# Substitutions in a minibinder for a CheW-like domain

One isoleucine of the target, a bacterial CheW-like domain-containing protein, offers both a side chain for packing and a backbone for hydrogen bonding. The starting design, a 64-residue helical minibinder, uses both.

Target: MLYSTFYLGDTQMAVPIPCILEIGRSFKFHPVRGAPEVIDGIINLRGKVVTIVNLGLAFEEIKIEPSDESRILIFKNNSELNEVADSDTVMETAPDNIGIHVDRISDVIRVESEELQAVPSNMVHPFYKHVVRRGDSFIIILEPSKILNLHETPDHLS

Starting binder: PSEKEIEDAAERYLQQIESYARNGEFDKAYDLVDEATAYLIKRFGKIELVQTPLIVLQAAVAKQ

Co-folded model of the target and the binder:
Amino acid sequence: MLYSTFYLGDTQMAVPIPCILEIGRSFKFHPVRGAPEVIDGIINLRGKVVTIVNLGLAFEEIKIEPSDESRILIFKNNSELNEVADSDTVMETAPDNIGIHVDRISDVIRVESEELQAVPSNMVHPFYKHVVRRGDSFIIILEPSKILNLHETPDHLS
Amino acid sequence: PSEKEIEDAAERYLQQIESYARNGEFDKAYDLVDEATAYLIKRFGKIELVQTPLIVLQAAVAKQ
Repeated sequence: MLYSTFYLGDTQMAVPIPCILEIGRSFKFHPVRGAPEVIDGIINLRGKVVTIVNLGLAFEEIKIEPSDESRILIFKNNSELNEVADSDTVMETAPDNIGIHVDRISDVIRVESEELQAVPSNMVHPFYKHVVRRGDSFIIILEPSKILNLHETPDHLS
Repeated sequence: PSEKEIEDAAERYLQQIESYARNGEFDKAYDLVDEATAYLIKRFGKIELVQTPLIVLQAAVAKQ
């Protein structure tokens, strides 16, 4: 399966490409009064409103500021995922189209299921699904459904 | 059509898209992604068959 890789700080992460609706270089955020702090704002994607989660704030780290290298990955919603003919893997995102703001995008990689390793017990995080070794480093496979629903109240999701 | 046939057809666009993006010609890079989209849908008939290759092309622009 193909994965899109990206960075939060120095940490390389990835999500499955079949979960992705669109990858863009820049978007104009429109702030939303009263939104949770993890929300950068909304964008207009061809007439559709898309909420953008700041990945740095989602991890309770430093907010990603807009820069020449920062990017947005926009995810398919659950309905759009169900339109895909591949029934071998159950994937989940969110009821709505949600995007994530990341520090930079890197290479696309192909990962075989045999290469997926369990997250080490000292690194467990609700957003982490697997790790993949590449050379002398690791890529962290994220669980999109854990990240893409943070725009709701925390007492509902925890 | 086979997954390899679709991947090979998209690959023909990848080098030029990467070239435009490396040179900072992002409008041209995205225009070529749109051209590749229209071509792949016309050739293979279904957007569902070509979604993954199209995201790969977008990632190549966004990586720059």

That residue is target Ile23, met by Ile55 and Gln58 on the binder's third helix. All structures and binding effects here are computed, not measured. Residues belong to the binder unless marked as the target's. Each variant is built from and compared with the incumbent, the best design so far, and only favorable variants are carried forward.

## Glutamine in place of Phe26, glutamate in place of Val61, tyrosine in place of Lys63

Phe26 rests against target Arg25, which Val61 grazes, while Lys63 salt-bridges target Asp107. What follows?

Prediction: The variant is computed to be strongly unfavorable, with no reliable pose. Tyrosine cannot form that salt bridge, which may contribute.

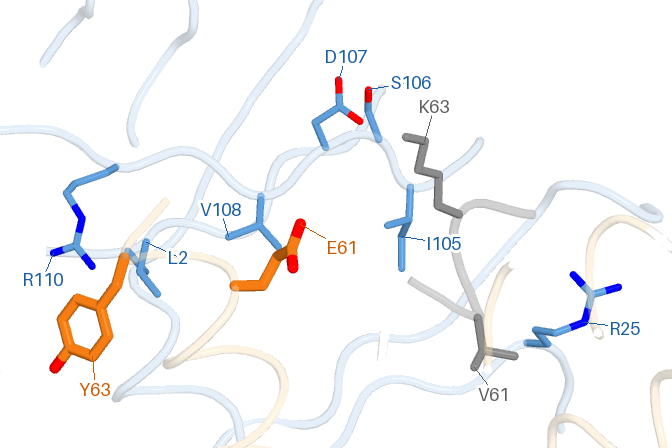
Tyr63 and Glu61 overlaid near target Arg25 and Asp107, with old side chains gray, new ones orange and target residues blue. These views use one predicted model apiece and draw its polar contacts as dashes; the discussion ignores those that don't recur across predictions.

## Tyrosine in place of Val56, lysine in place of Ala62, leucine in place of Lys63

Val56 brushes target Val108, Ala62 meets target Ile105, and Lys63 pairs with target Asp107. Can the lysine move?

Prediction: This combination is computed to be very unfavorable, its placement uncertain. Crowding at 62 and lost charge at 63 are plausible causes.

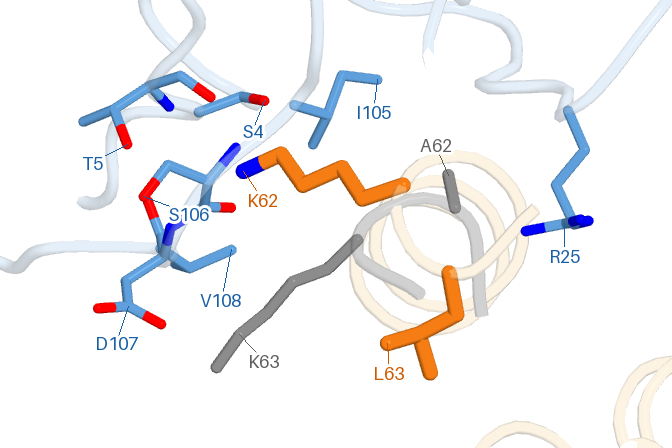
Leu63 and Lys62 overlaid near target Ile105 and Asp107.

## Phenylalanine in place of Tyr30, arginine in place of Lys63, glutamate in place of Gln64

Tyr30 hydrogen-bonds to target Arg25's backbone, Lys63 pairs with target Asp107, and terminal Gln64 skims target Arg71. How do similar side chains fare?

Prediction: They are computed to be sharply unfavorable, without a dependable pose. Losing tyrosine's hydroxyl may matter.

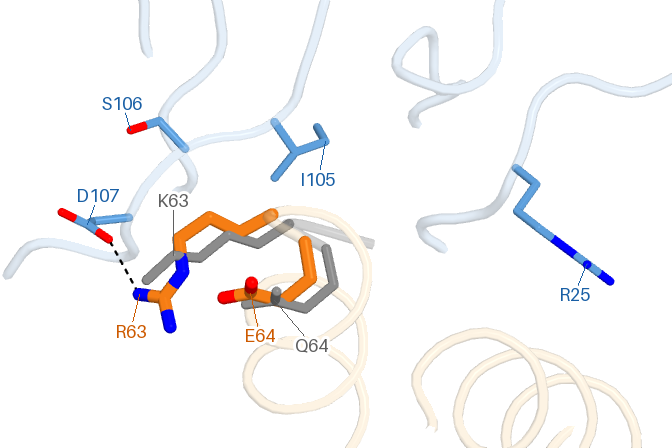
Arg63 and Glu64 with target Arg25 and Asp107.

## Isoleucine in place of Phe26, glutamine in place of Glu48, aspartate in place of Thr52

Phe26 contacts target Arg25, Glu48 grazes target Glu83, and Thr52 meets target Ile17. What does relocating an acid do?

Prediction: The variant is computed to be favorable and becomes the incumbent. Ile26 has no lasting target contact, Asp52 meets target Ile17 and Pro18, and Ala62 adds packing against target Arg71. Neutral Gln48 may ease repulsion from target Glu83, though no substitution can be credited alone.

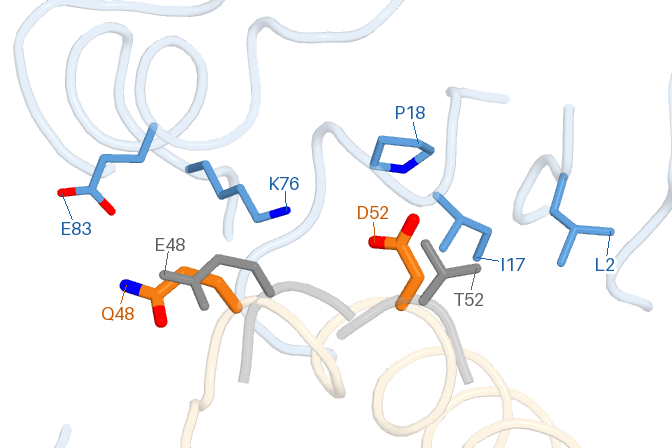
Asp52 and Gln48 with target Ile17, Pro18 and Glu83.

## Lysine in place of Gln48, threonine in place of Ile55, lysine in place of Ala62

Gln48 skims target Glu83, Ile55 nestles among target Ile17, Ile20 and Ile23, and Ala62 adjoins target Arg71. Does added polarity suit?

Prediction: The set is computed to be heavily unfavorable, its pose unresolved. Threonine probably covers the isoleucines poorly, and Lys62 may repel target Arg71.

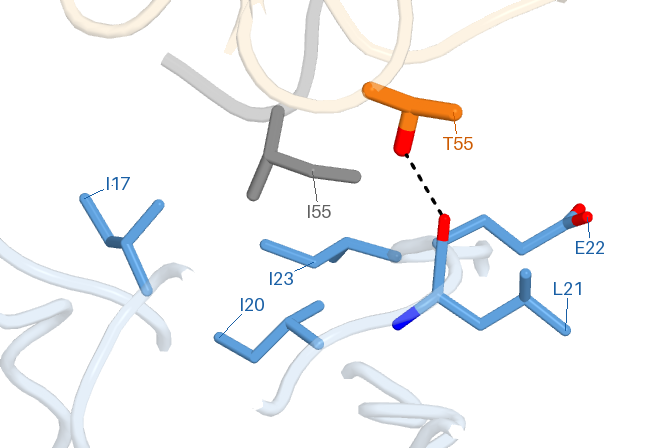
Thr55 with target Ile17, Ile20 and Ile23.

## Lysine in place of Gln48, histidine in place of Ile55, glutamine in place of Lys63

The outgoing residues touch, respectively, target Glu83 (lightly), the three isoleucines and Asp107. What results?

Prediction: The effect is computed to be strongly unfavorable, and no trustworthy pose emerges. Polar histidine may mismatch the hydrophobic patch, while glutamine forfeits the salt bridge.

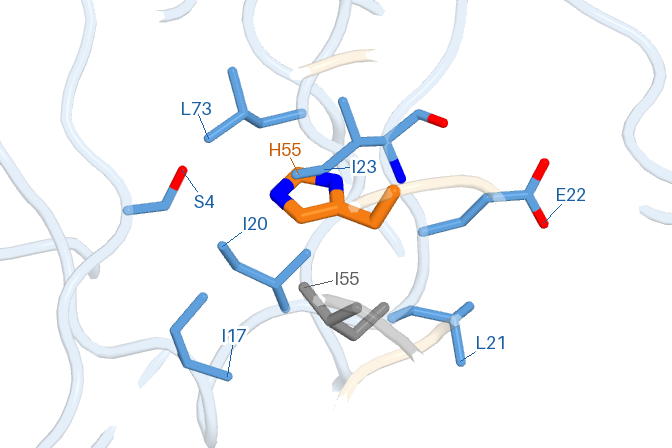
His55 overlaid near target Ile17, Ile20 and Ile23.

## Histidine in place of Gln48, tyrosine in place of Asp52, lysine in place of Gln58

Gln48 brushes target Glu83, Asp52 meets target Pro18, and Gln58 bonds to target Ile23's backbone. Do larger residues fit?

Prediction: Together they are computed to be very unfavorable, with placement unclear. Tyrosine's bulk or a disrupted backbone bond could be responsible.

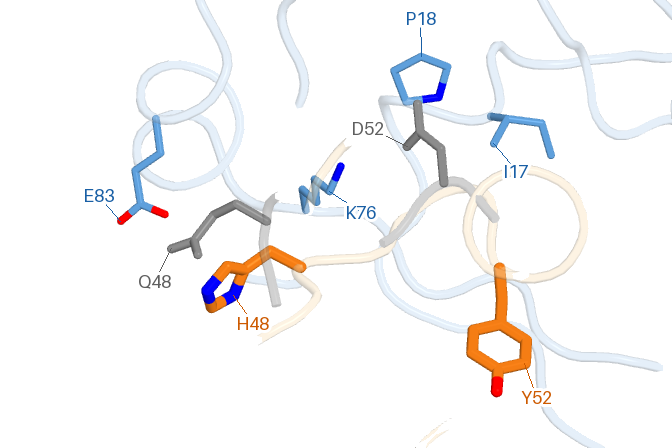
Tyr52 and His48 overlaid near target Pro18 and Glu83.

## Leucine in place of Tyr30, isoleucine in place of Val56, threonine in place of Ala59

Tyr30 leans on target Arg25, Val56 grazes target Leu2, and Ala59 skims target Ile23, Ile105 and Val108. What does filling in achieve?

Prediction: It is computed to be markedly unfavorable. Ile56 and Thr59 reach target Val108, but the binder shifts, Leu30 disengages and Gln51 loses its hydrogen bond to target Lys76. Added bulk may displace the helix.

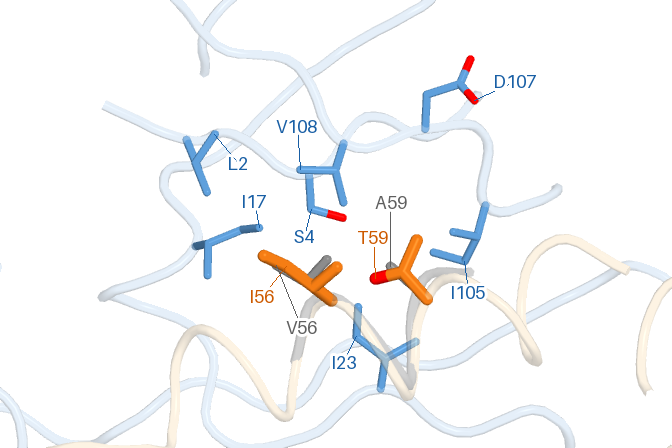
Thr59 and Ile56 with target Ile23 and Val108.

## Arginine in place of Tyr30, lysine in place of Asp52, arginine in place of Lys63

These positions contact target Arg25, Pro18 and Asp107, respectively. How is extra positive charge received?

Prediction: The change is computed to be strongly unfavorable. Positions 52 and 63 keep their contacts, but Arg30 lies near target Arg25 and Arg71, suggesting repulsion.

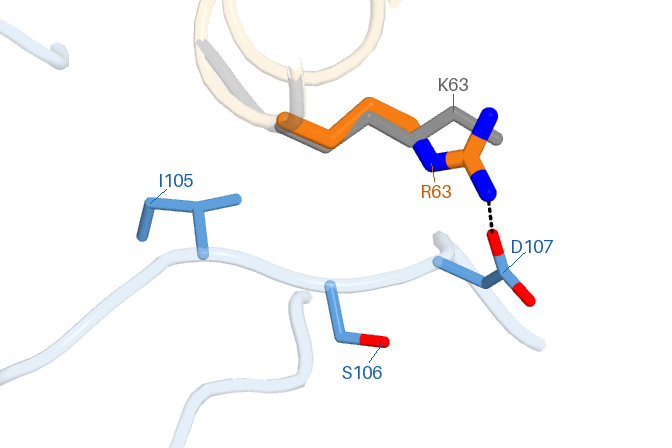
Arg63 with target Ile105, Ser106 and Asp107.

## Tyrosine in place of Arg43, serine in place of Gln48, leucine in place of Ala59

Arg43 lacks a consistent target partner, Gln48 skims target Glu83, and Ala59 grazes target Ile23. Is there room for leucine?

Prediction: The trio is computed to be highly unfavorable, without a credible pose. Leucine may overfill the space beneath the helix.

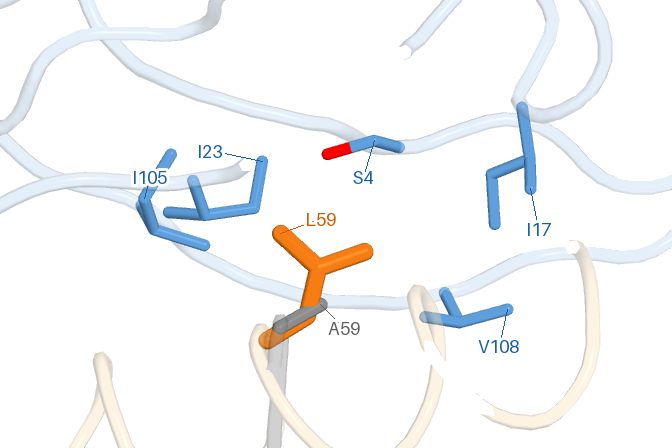
Leu59 with target Ile23, Ile105 and Val108.

## Tyrosine in place of Asp52, lysine in place of Ala62, methionine in place of Gln64

Asp52 meets target Ile17 and Pro18, while Ala62 abuts target Arg71, which Gln64 brushes. What happens?

Prediction: This variant is computed to be severely unfavorable, its pose undetermined. Bulk at 52 or 62 may prevent seating.

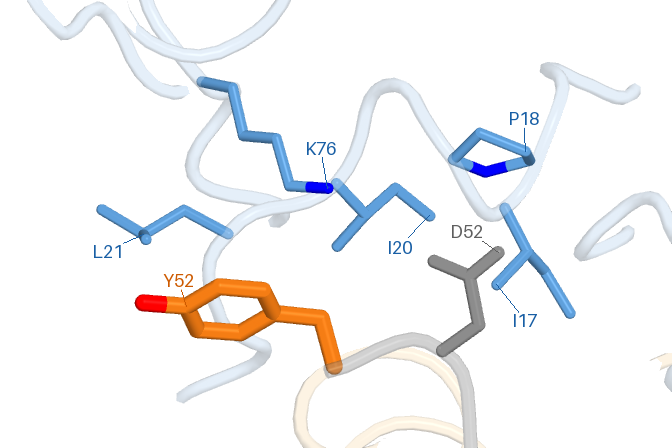
Tyr52 with target Ile17 and Pro18.

## Phenylalanine in place of Tyr30, tyrosine in place of Gln58, leucine in place of Ala62

The originals lie against target Arg25, Glu22 and Ile105, respectively. Does more hydrophobic surface help?

Prediction: These substitutions are computed to be very unfavorable, leaving placement doubtful. Tyrosine may sacrifice Gln58's hydrogen bond, and leucine may crowd the target.

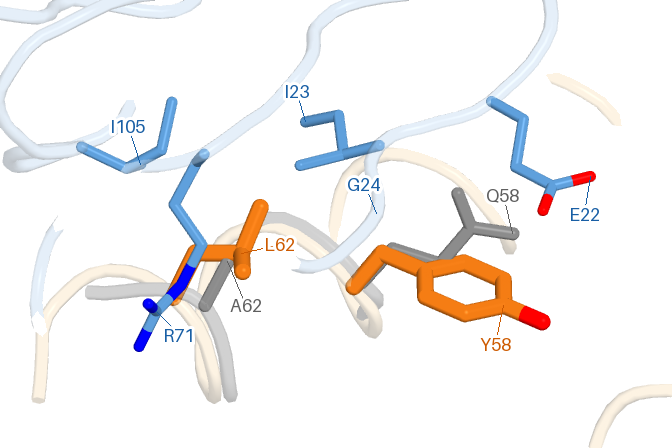
Leu62 and Tyr58 overlaid near target Ile23 and Arg71.

## Threonine in place of Ile55, threonine in place of Gln58, isoleucine in place of Ala62

Ile55 and Gln58 share target Ile23, and Ala62 meets target Ile105. How do these beta-branched replacements perform?

Prediction: They are computed to be deeply unfavorable, with no settled pose. The threonines probably lack isoleucine's nonpolar surface and glutamine's reach.

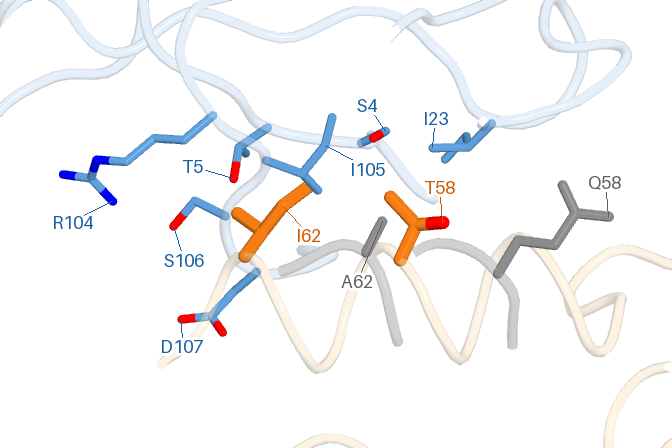
Ile62 and Thr58 overlaid near target Ile23 and Ile105.

## Methionine in place of Tyr30, alanine in place of Ile55, methionine in place of Gln58

Tyr30 touches target Arg25, Ile55 covers the target's isoleucine patch, and Gln58 bonds to target Ile23. Can packing be redistributed?

Prediction: The result is computed to be strongly unfavorable. In a different pose, both methionines reach target Val108, while Ala55 retains only target Ile23. The new packing apparently cannot replace the old.

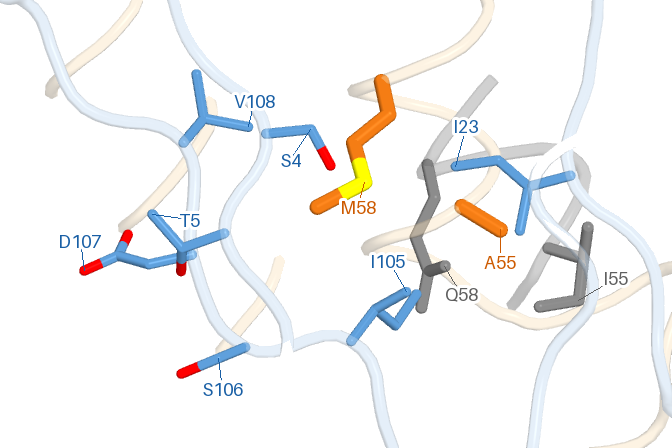
Met58 and Ala55 near target Ile23 and Val108, with the earlier binder superimposed.

## Leucine in place of Ile55, arginine in place of Ala62, methionine in place of Lys63

The current residues engage the target's isoleucine patch, Arg71 and Asp107, respectively. Which way does this go?

Prediction: It is computed to be sharply unfavorable, and the pose is unreliable. Arg62 may repel target Arg71 and methionine cannot salt-bridge, so leucine's own effect is unknown.

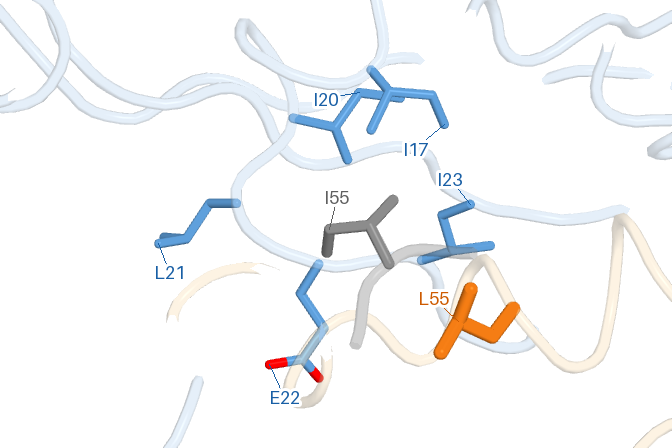
Leu55 overlaid near target Ile17, Ile20 and Ile23.

## Glutamate in place of Asp52, methionine in place of Ile55, serine in place of Ala59

Asp52 meets target Ile17 and Pro18, Ile55 covers the isoleucines, and Ala59 brushes target Val108. What does modest lengthening do?

Prediction: Lengthening is computed to be highly unfavorable. Glu52 trades its partners for target Leu2, Met55 keeps all three isoleucines, and Ser59 makes only glancing contacts. These changes hardly explain so large an effect.

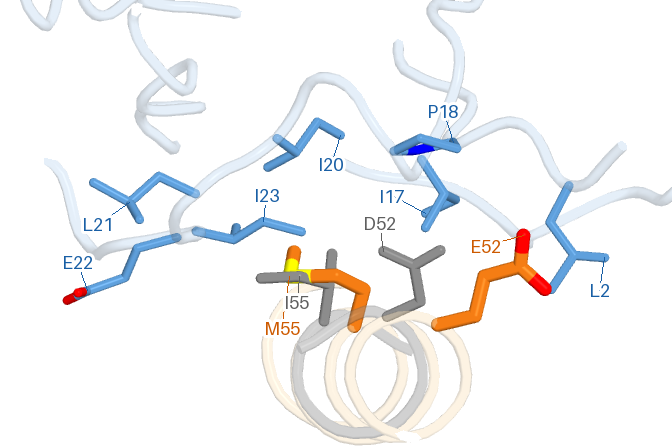
Met55 and Glu52 with target Leu2, Ile17 and Ile23.

## Glutamate in place of Asp52, isoleucine in place of Ala59, aspartate in place of Ala62

Asp52 touches target Pro18, Ala59 grazes target Ile105, and Ala62's backbone bonds to target Arg71. What does an acid beside that arginine bring?

Prediction: The combination is computed to be strongly unfavorable. Asp62 salt-bridges target Arg71 and Ile59 packs broadly, but Glu52 leaves target Pro18, Gln58 loses its hydrogen bond and Lys63 its packing. The new contacts may pry the helix from its seat.

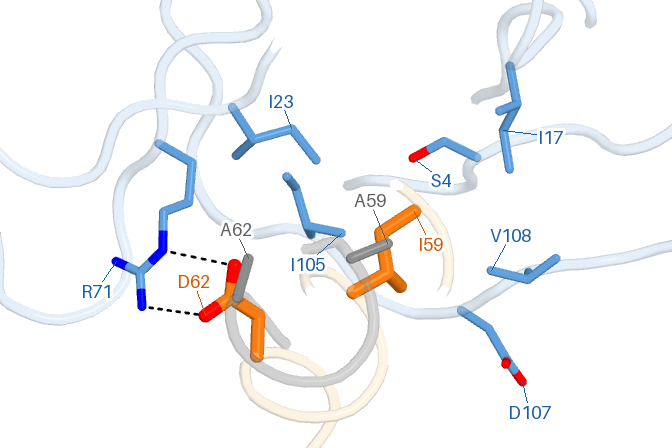
Ile59 and Asp62 with target Ile23, Arg71 and Ile105.

## Lysine in place of Gln15, glutamine in place of Pro53, asparagine in place of Gln64

Gln15 in the first helix and Pro53 in the third lack persistent target contacts, and Gln64 skims target Arg71. What is the effect?

Prediction: The variant is computed to be favorable and becomes the incumbent. Lys15 stays unengaged, Gln53 grazes target Leu2, and Asn64 brushes target Arg71. Glu7 regains its starting salt bridge with target Arg110, Gln48 reaches target Pro18, and Tyr30 leaves target Arg25. Removing proline may regularize the helix, though its contribution is not isolated.

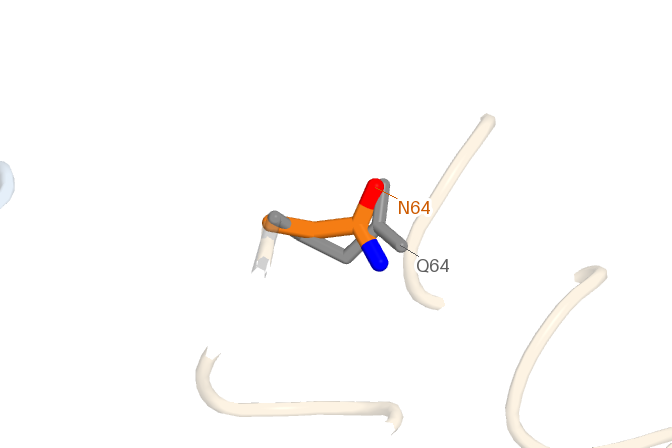
Asparagine in place of Gln64, with no target residue near enough to draw.

## What the target wants

This incumbent is the overall best, computed to be much more favorable than the start.

Final binder: PSEKEIEDAAERYLKQIESYARNGEIDKAYDLVDEATAYLIKRFGKIQLVQDQLIVLQAAVAKN

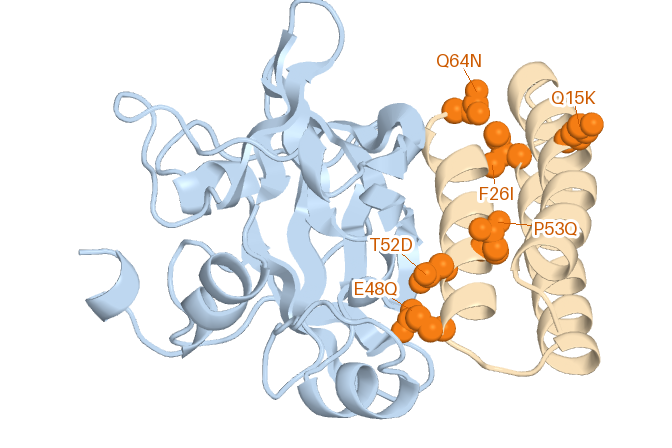
The final complex, with target pale blue, binder pale orange and substituted side chains as orange spheres.

The predictions favor an interface carried by the third helix. Hydrophobic Ile55 covers target Ile17, Ile20 and Ile23, while Gln48 and compact Asp52 meet target Pro18. Gln51 and Gln58 supply hydrogen bonds to target Lys76 and the target Ile23 backbone. Small alanines suit 59 and 62, and Lys63 and Glu7 complement the charges of target Asp107 and Arg110.

They disfavor bulk at 52, 59 and 62, small or polar residues at 55, losing Gln58's hydrogen bond, and positive charge near target Arg25 and Arg71. Because the substitutions always come in groups, each preference remains an inference.